# Minibinder design against a bacterial AtuA-like ferredoxin-fold domain-containing protein

Target sequence: MKIKLGSIASSRSGDKGKNTNVGVIFNSQEAYDWSKKYLSSLMVKEYFSDFVKGDVLRYELDNLLSLNFILEDSLGGGGSDSLLNDAQGKTYGQAILLMEIDFPNKLKEYINE

Starting binder: QSEKEEFEKFIKYLRKVPFDKEMREALRDVFFAELEKDDDDDDDPDYLERIAKSLMRAVIKYLAEQ

Modelled complex:
């Protein structure tokens, strides 16, 4: 079933130099287990392809039910930068939650919207 | 590069620590708080190292309070 990532996770992000660090915390063990199999660096890179010029790295924090993404060379690629230039790094965490994912119907009880 | 390798070693260590639900939530708060720290002029390496240090400190604090 097609859902938004934000239905199974929360996120924060911030910029460091040219890079952005996006942390994604999942609301259940089952959603986290799904994410390890299917929420790949490639999927995230493609979702942000207009803004991220470098690689996307993914780290698995199993005991936190969380993924940590590094979006390399991701600052300076997006939009107007008046009020939101520093917030551009923080915007990635908001934007990743809007990514559409194909989530198993058998796990529908872990969807939180 | 070695920053990435050290972070992977930290992840392996963290998997060995027994977590209860309260500890998990506390460390997730530390993780998110560290992510929200912006330091654009920091030539100090190791955004990943800073996250790992903060999480390790939280692990030690939590275990000591048992």
């Amino acid at each position: 079933m097609k859902i938004k990532l934000g239905s199974i996770a929360s996120s924060r992000s911030g910029d460091k130099g040219k890079n952005t660090n996006v942390g994604v915390i999942f609301n259940s063990q089952e959603a986290y287990d799904w994410s390890k199999k299917y929420l790949s660096s490639l999927m995230v890179k493609e979702y942000f392809s207009d803004f991220v010029k470098g690689d996307v790295l993914r780290y698995e924090l199993d005991n936190l039910l969380s993924l940590n993404f590094i979006l390399e060379d991701s600052l300076g690629g997006g939009g107007s930068d008046s009020l939101l230039n520093d917030a551009q790094g923080k915007t990635y965490g908001q934007a990743i939650l809007l990514m559409e994912i194909d989530f198993p119907n058998k796990l529908k009880e872990y969807i939180n919207e | 590069q070695s920053e990435k390798e050290e972070f992977e070693k930290f992840i392996k260590y963290l998997r060995k620590v027994p977590f209860d639900k309260e500890m998990r939530e506390a460390l997730r708060d530390v993780f998110f708080a560290e992510l929200e720290k912006d330091d654009d002029d920091d030539d100090d390496p190791d955004y990943l190292e800073r996250i790992a240090k903060s999480l390790m400190r939280a692990v030690i604090k939590y275990l000591a309070e048992q």

All structures and outcomes here are model predictions, not experimental measurements.

## Isoleucine 11 to phenylalanine, phenylalanine 32 to methionine, leucine 55 to isoleucine

Binder Ile11 (helix 1) packs on target Tyr59 and Leu61. Binder Phe32 (helix 2) covers target Ser10, Ser11, Arg12, Gly23 and Ile25, and binder Leu55 (helix 3) touches target Leu64.

Together, the changes appear highly detrimental to predicted binding. No reliable pose emerges, so contacts cannot show which is responsible.

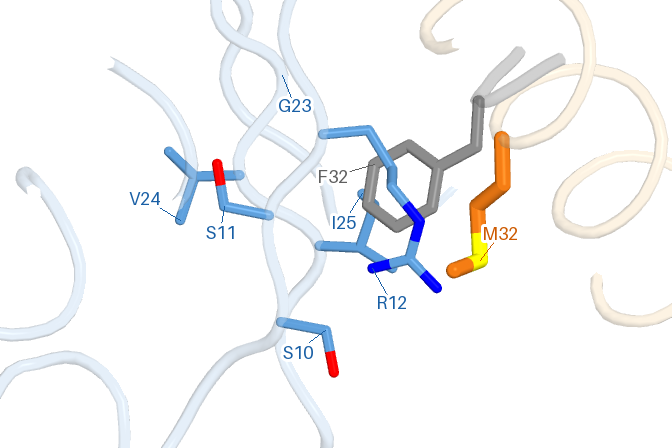
Phenylalanine 32 to methionine near target Ser10, Arg12 and Ile25, with the old side chain gray, the new one orange and target residues blue. The close-ups each come from a single predicted structure, whose polar contacts are dashed; the discussion ignores those that don't recur across predictions.

## Tyrosine 47 to phenylalanine

Binder Tyr47, in helix 3, rests against target Lys16 and Asn21.

With phenylalanine, the binder likely ranks above the running best in predicted binding, and replaces it. The ring keeps those contacts and adds target Gly14, Asp15, Thr20 and Ile70. Shedding the hydroxyl may let it settle closer without burying a polar group.

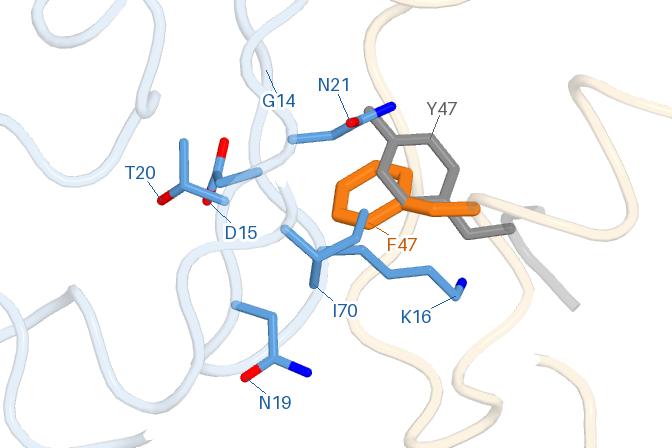
Tyrosine 47 to phenylalanine, with target Lys16, Asn21 and Ile70.

## Leucine 48 to valine

Binder Leu48, in helix 3, packs on target Tyr59 and Ile70.

In simulations, the valine variant is predicted to bind far less favorably than the running best. Its placement on the target is uncertain. Valine is shorter and less suited to helices, so it may fail to fill this hydrophobic site.

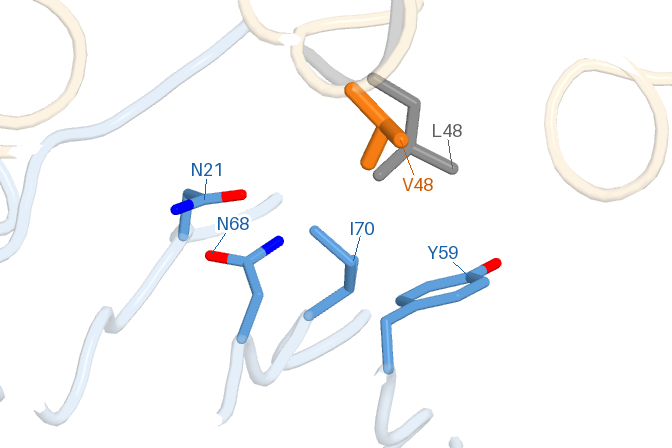
Leucine 48 to valine, with target Tyr59 and Ile70.

## Arginine 28 to glutamine

Binder Arg28, in helix 2, lies on target Ile25 and Leu64 and hydrogen-bonds to the backbone of target Phe26.

Glutamine appears beneficial to predicted binding and is carried forward. It keeps the packing and bonds to the backbone of target Leu64 instead, while binder Phe47 loses touch with target Thr20. A smaller, neutral side chain may sit more comfortably between hydrophobic residues while still satisfying the backbone.

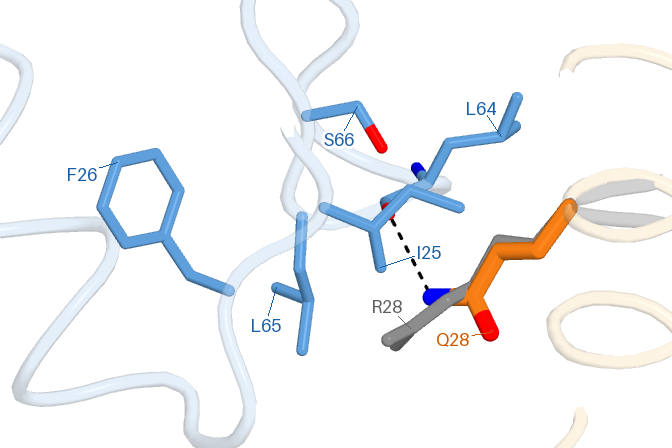
Arginine 28 to glutamine, with target Ile25, Phe26 and Leu64.

## Phenylalanine 47 to leucine

In the running best, binder Phe47 contacts target Lys16 and Asn21.

With leucine, predicted binding is about level with the running best, and phenylalanine stays. Leucine touches the same residues plus target Asp15, suggesting that nonpolar bulk matters more here than an aromatic ring.

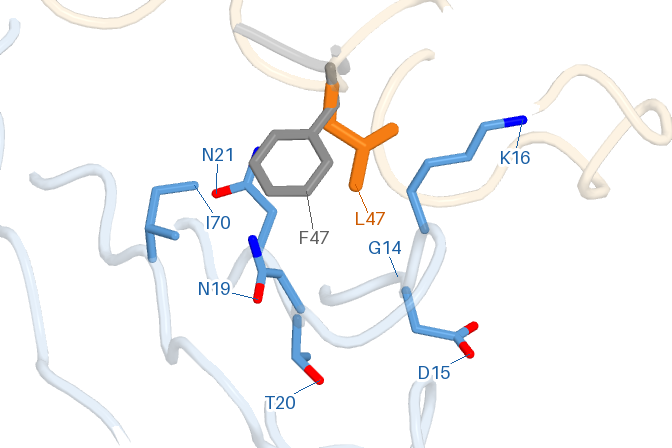
Phenylalanine 47 to leucine, with target Asp15, Lys16 and Asn21.

## Phenylalanine 32 to tyrosine

Binder Phe32 lies across target Ser10, Ser11, Arg12 and Ile25.

The tyrosine variant is predicted to bind about as favorably as the running best and is not adopted. It preserves the packing and adds hydrogen bonds to the target's Ser10 side chain and the backbone at Ser10, Ser11 and Ile25. These may only repay the cost of taking the hydroxyl out of water.

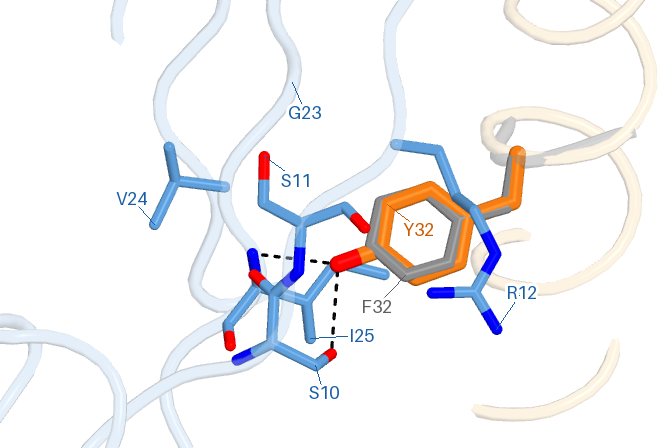
Phenylalanine 32 to tyrosine, with target Ser10, Ser11 and Ile25.

## Glutamate 3 to aspartate, leucine 35 to isoleucine, aspartate 42 to glycine

Binder Leu35, in helix 2, packs on target Arg12, Asn21 and Gly23. Binder Glu3 (helix 1) and Asp42 (a loop) make no lasting target contact.

The combination appears beneficial to predicted binding and becomes the running best. Binder Ile35 trades target Gly23 for Ser13, and the binder's backbone at Glu34 and Ile35 now hydrogen-bonds to target Lys16. Binder Phe7 gains target Asn68, while binder Ile11 loses target Leu61. Binder Asp3 and Gly42 stay off the interface. Better seating of helix 2 is a plausible cause, though added loop flexibility could contribute and no change is isolated.

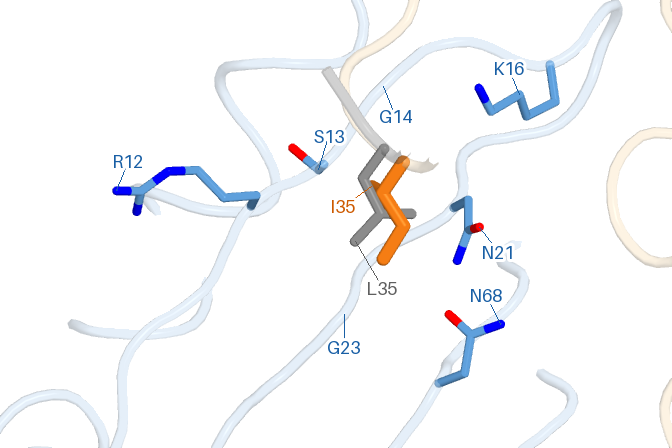
Leucine 35 to isoleucine, with target Arg12, Ser13, Lys16 and Asn21.

## Leucine 48 to tyrosine

Binder Leu48 sits against target Tyr59 and Ile70.

With tyrosine, the binder likely ranks far below the running best in predicted binding. The ring keeps only target Ile70. Binder Lys4 also loses its packing on target Leu57, while binder Asp39 reaches target Lys16. Taken with valine, this suggests a site fitted closely to leucine's size and shape.

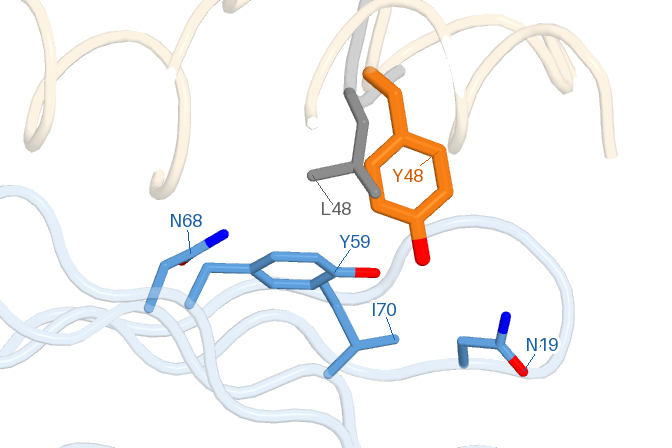
Leucine 48 to tyrosine, with target Tyr59 and Ile70.

## Lysine 4 to arginine, phenylalanine 32 to histidine, leucine 48 to methionine

Binder Lys4, in helix 1, packs on target Leu57 and forms a salt bridge with target Glu72. Binder Phe32 covers the target patch around Arg12, Gly23 and Ile25, and binder Leu48 meets target Tyr59 and Ile70.

In the modelled complex, this candidate is expected to bind much less favorably than the running best. Binder Arg4 and Met48 keep their predecessors' partners, and His32 loses only target Gly23. The contacts do not explain so large a drop.

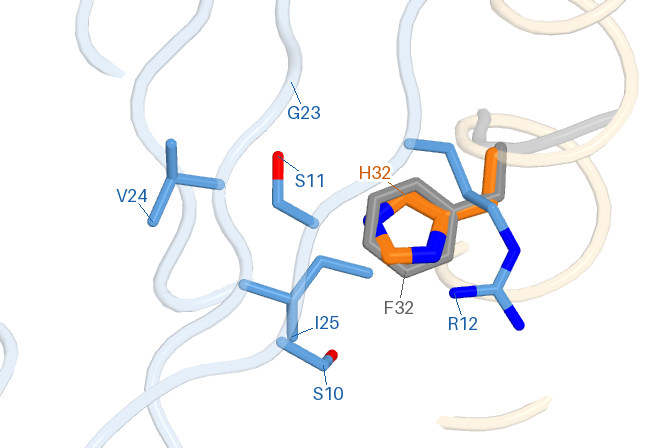
Phenylalanine 32 to histidine, with target Arg12, Gly23 and Ile25.

## Phenylalanine 7 to methionine, phenylalanine 19 to isoleucine, leucine 48 to tyrosine

Binder Phe7 (helix 1) contacts target Tyr59, Leu61 and Asn68. Binder Phe19 (a loop) contacts target Asn63 and Leu64, and binder Leu48 contacts target Tyr59 and Ile70.

These changes appear strongly detrimental to predicted binding. Binder Met7 loses target Leu61, binder Ile19 loses target Leu64, and binder Tyr48 moves to target Lys16 and Asn21. Helix 1 seems to shift, as binder Lys4 and Glu8 lose their partners and Asp3 pairs with target Lys16. Tyr48 is costly alone, so the other changes cannot be judged.

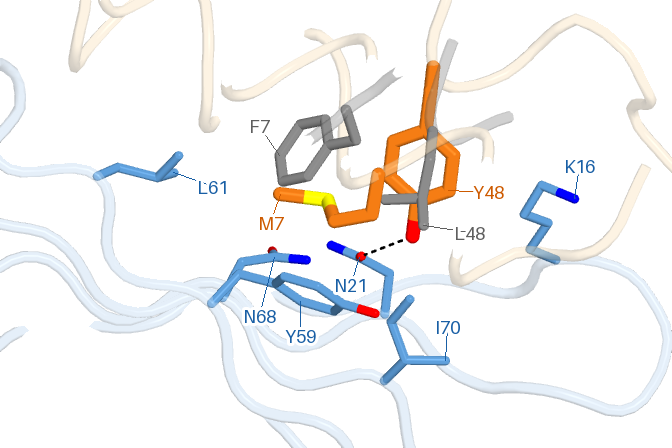
Leucine 48 to tyrosine and phenylalanine 7 to methionine, with target Lys16, Asn21, Tyr59 and Leu61.

## Aspartate 20 to asparagine, phenylalanine 32 to glutamine, aspartate 38 to alanine

In the binder's loops, Asp20 has no stable partner and Asp38 forms a salt bridge with target Lys90. Binder Phe32 spans target Ser10 to Arg12, Gly23 and Ile25.

With these changes, predicted binding falls well below that of the running best. Binder Gln32 retains only target Arg12 and Ile25, and neither Asn20 nor Ala38 engages the target. Target Lys16 loses its bonds to binder Glu34 and Ile35 and pairs with binder Asp39. Thinner packing and the missing bridge to target Lys90 could both matter.

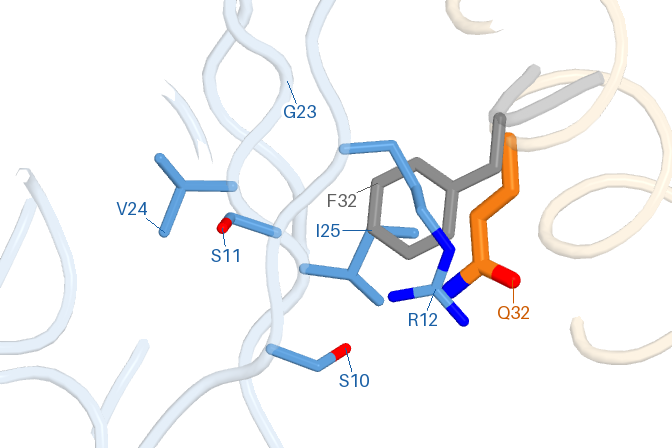
Phenylalanine 32 to glutamine, with target Ser10, Arg12 and Ile25.

## Lysine 4 to alanine

Binder Lys4 lies along target Leu57 and pairs with target Glu72.

The alanine variant is predicted to bind less favorably than the running best. Binder Ala4 only grazes target Tyr59. The position probably needs both length for packing and a positive tip for the salt bridge, and alanine has neither.

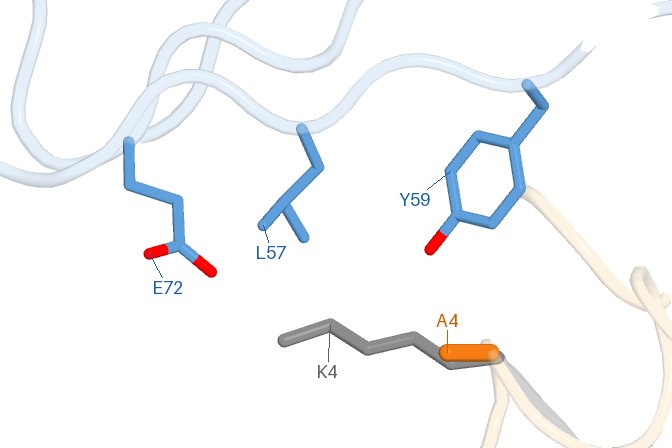
Lysine 4 to alanine, with target Leu57, Tyr59 and Glu72.

## Glutamine 28 to tryptophan

Binder Gln28 packs on target Ile25 and Leu64 and hydrogen-bonds to the latter's backbone.

Tryptophan appears very detrimental to predicted binding. It keeps all these interactions, so lost contacts are not the explanation. Its bulk may nudge the binder out of place: binder Asp39 gains a backbone bond with target Asp15, but binder Asp38 now sits near that like charge.

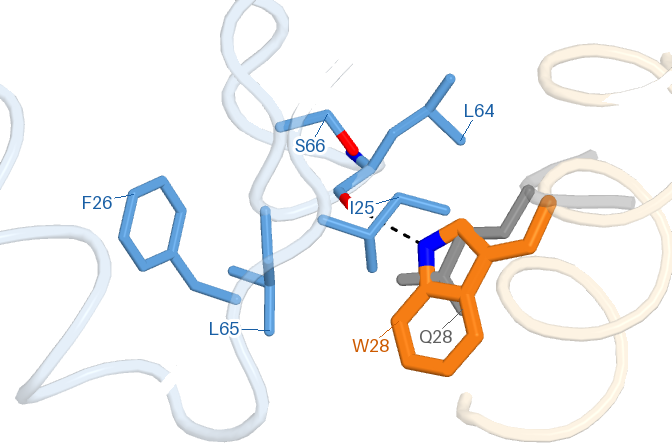
Glutamine 28 to tryptophan, with target Ile25 and Leu64.

## Phenylalanine 47 to arginine

Binder Phe47 rests on target Lys16, Asn21 and Ile70.

With arginine, the binder likely ranks below the running best in predicted binding. Arginine hydrogen-bonds to the backbone of target Asp15 but gives up target Ile70, and binder Glu34 and Ile35 lose their bonds to target Lys16. A positive charge beside that lysine is probably unwelcome, consistent with nonpolar phenylalanine and leucine faring best here.

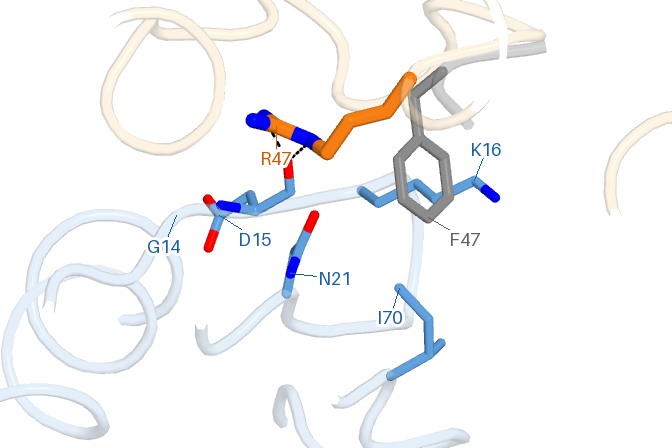
Phenylalanine 47 to arginine, with target Asp15, Lys16 and Ile70.

## Phenylalanine 7 to leucine, leucine 27 to glutamate, glutamate 34 to aspartate

Binder Phe7 packs on target Tyr59, Leu61 and Asn68. In helix 2, binder Leu27 touches target Leu64, and the backbone of binder Glu34 bonds to target Lys16.

In simulations, this candidate is predicted to bind far less favorably than the running best. It finds no dependable pose. A charge against target Leu64 is one suspect, but reduced packing at binder position 7 or a helix weakened by aspartate could also contribute.

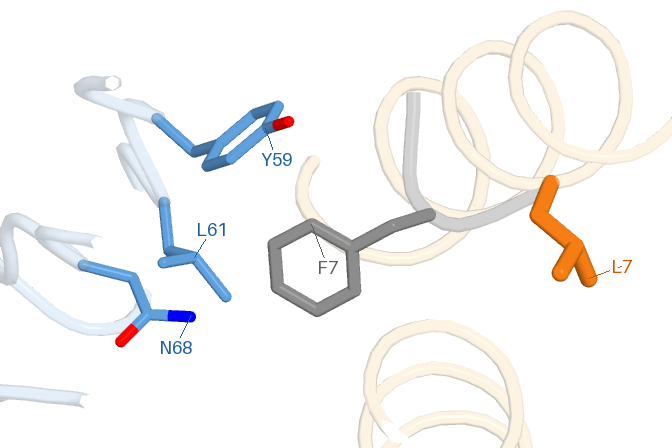
Phenylalanine 7 to leucine, overlaid on the earlier design's pose, with target Tyr59, Leu61 and Asn68.

## Phenylalanine 32 to aspartate, isoleucine 35 to leucine, glutamate 36 to lysine

All three helix 2 residues touch target Arg12, binder Glu36 through a salt bridge. Binder Phe32 also covers target Ser10, Ser11, Gly23 and Ile25, while binder Ile35 reaches target Ser13, Lys16 and Asn21.

The set appears severely detrimental to predicted binding. Binder Asp32 forms a salt bridge with target Arg12 but loses the ring's other contacts, and binder Lys36 brings a like charge to that arginine. Binder Leu35 touches only target Arg12 and Gly23, and the bond from binder Glu34 to target Lys16 also disappears. Lost packing and repulsion may together outweigh the new bridge.

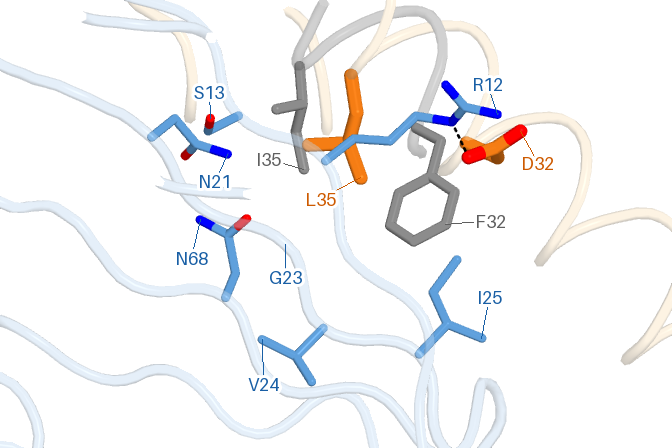
Isoleucine 35 to leucine and phenylalanine 32 to aspartate, with target Arg12, Asn21 and Ile25.

## The final design

The best design overall carries glutamate 3 to aspartate, arginine 28 to glutamine, leucine 35 to isoleucine, aspartate 42 to glycine and tyrosine 47 to phenylalanine. It is predicted to bind far better than the starting binder, with a confidently modelled interface.

Final binder: QSDKEEFEKFIKYLRKVPFDKEMREALQDVFFAEIEKDDDDGDDPDFLERIAKSLMRAVIKYLAEQ

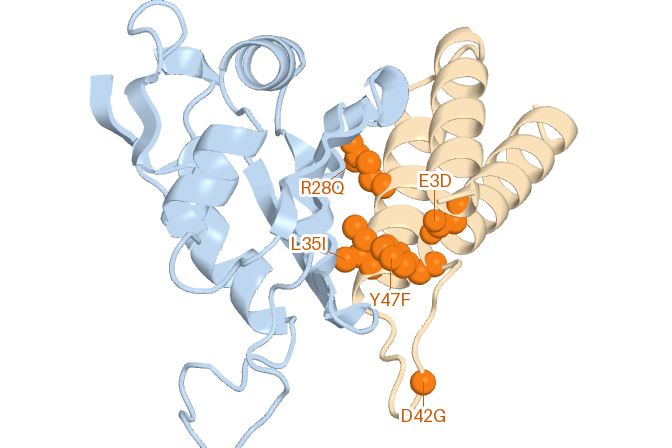
The final complex, with the target pale blue, the binder pale orange and side chains that differ from the start as orange spheres.

## What this target wants from a binder

The predictions favor hydrophobic packing across the target's strands. Binder Phe7 and Leu48 meet target Tyr59, while binder Phe31, never varied, spans target Ile25, Leu61 and Asn68. Binder Phe19 and Leu27 pack on target Leu64.

Binder position 48 prefers leucine to valine or tyrosine. Position 47 favors nonpolar phenylalanine or leucine, and position 28 favors glutamine over the larger arginine or tryptophan. Position 32 accepts phenylalanine or tyrosine. Its other replacements appear only in poorly ranked combinations, and the support for isoleucine at 35 likewise comes from combined changes.

Around this core, the favored design pairs binder Lys4 with target Glu72, binder Arg15 with target Glu60 and Asp62, binder Glu36 with target Arg12, and binder Asp38 with target Lys90. Its backbone hydrogen-bonds to target Lys16 and Asn63. The predictions argue against trimming binder Lys4, putting a positive charge at binder position 47 beside target Lys16 and, more tentatively, trading hydrophobic packing for polar or charged groups.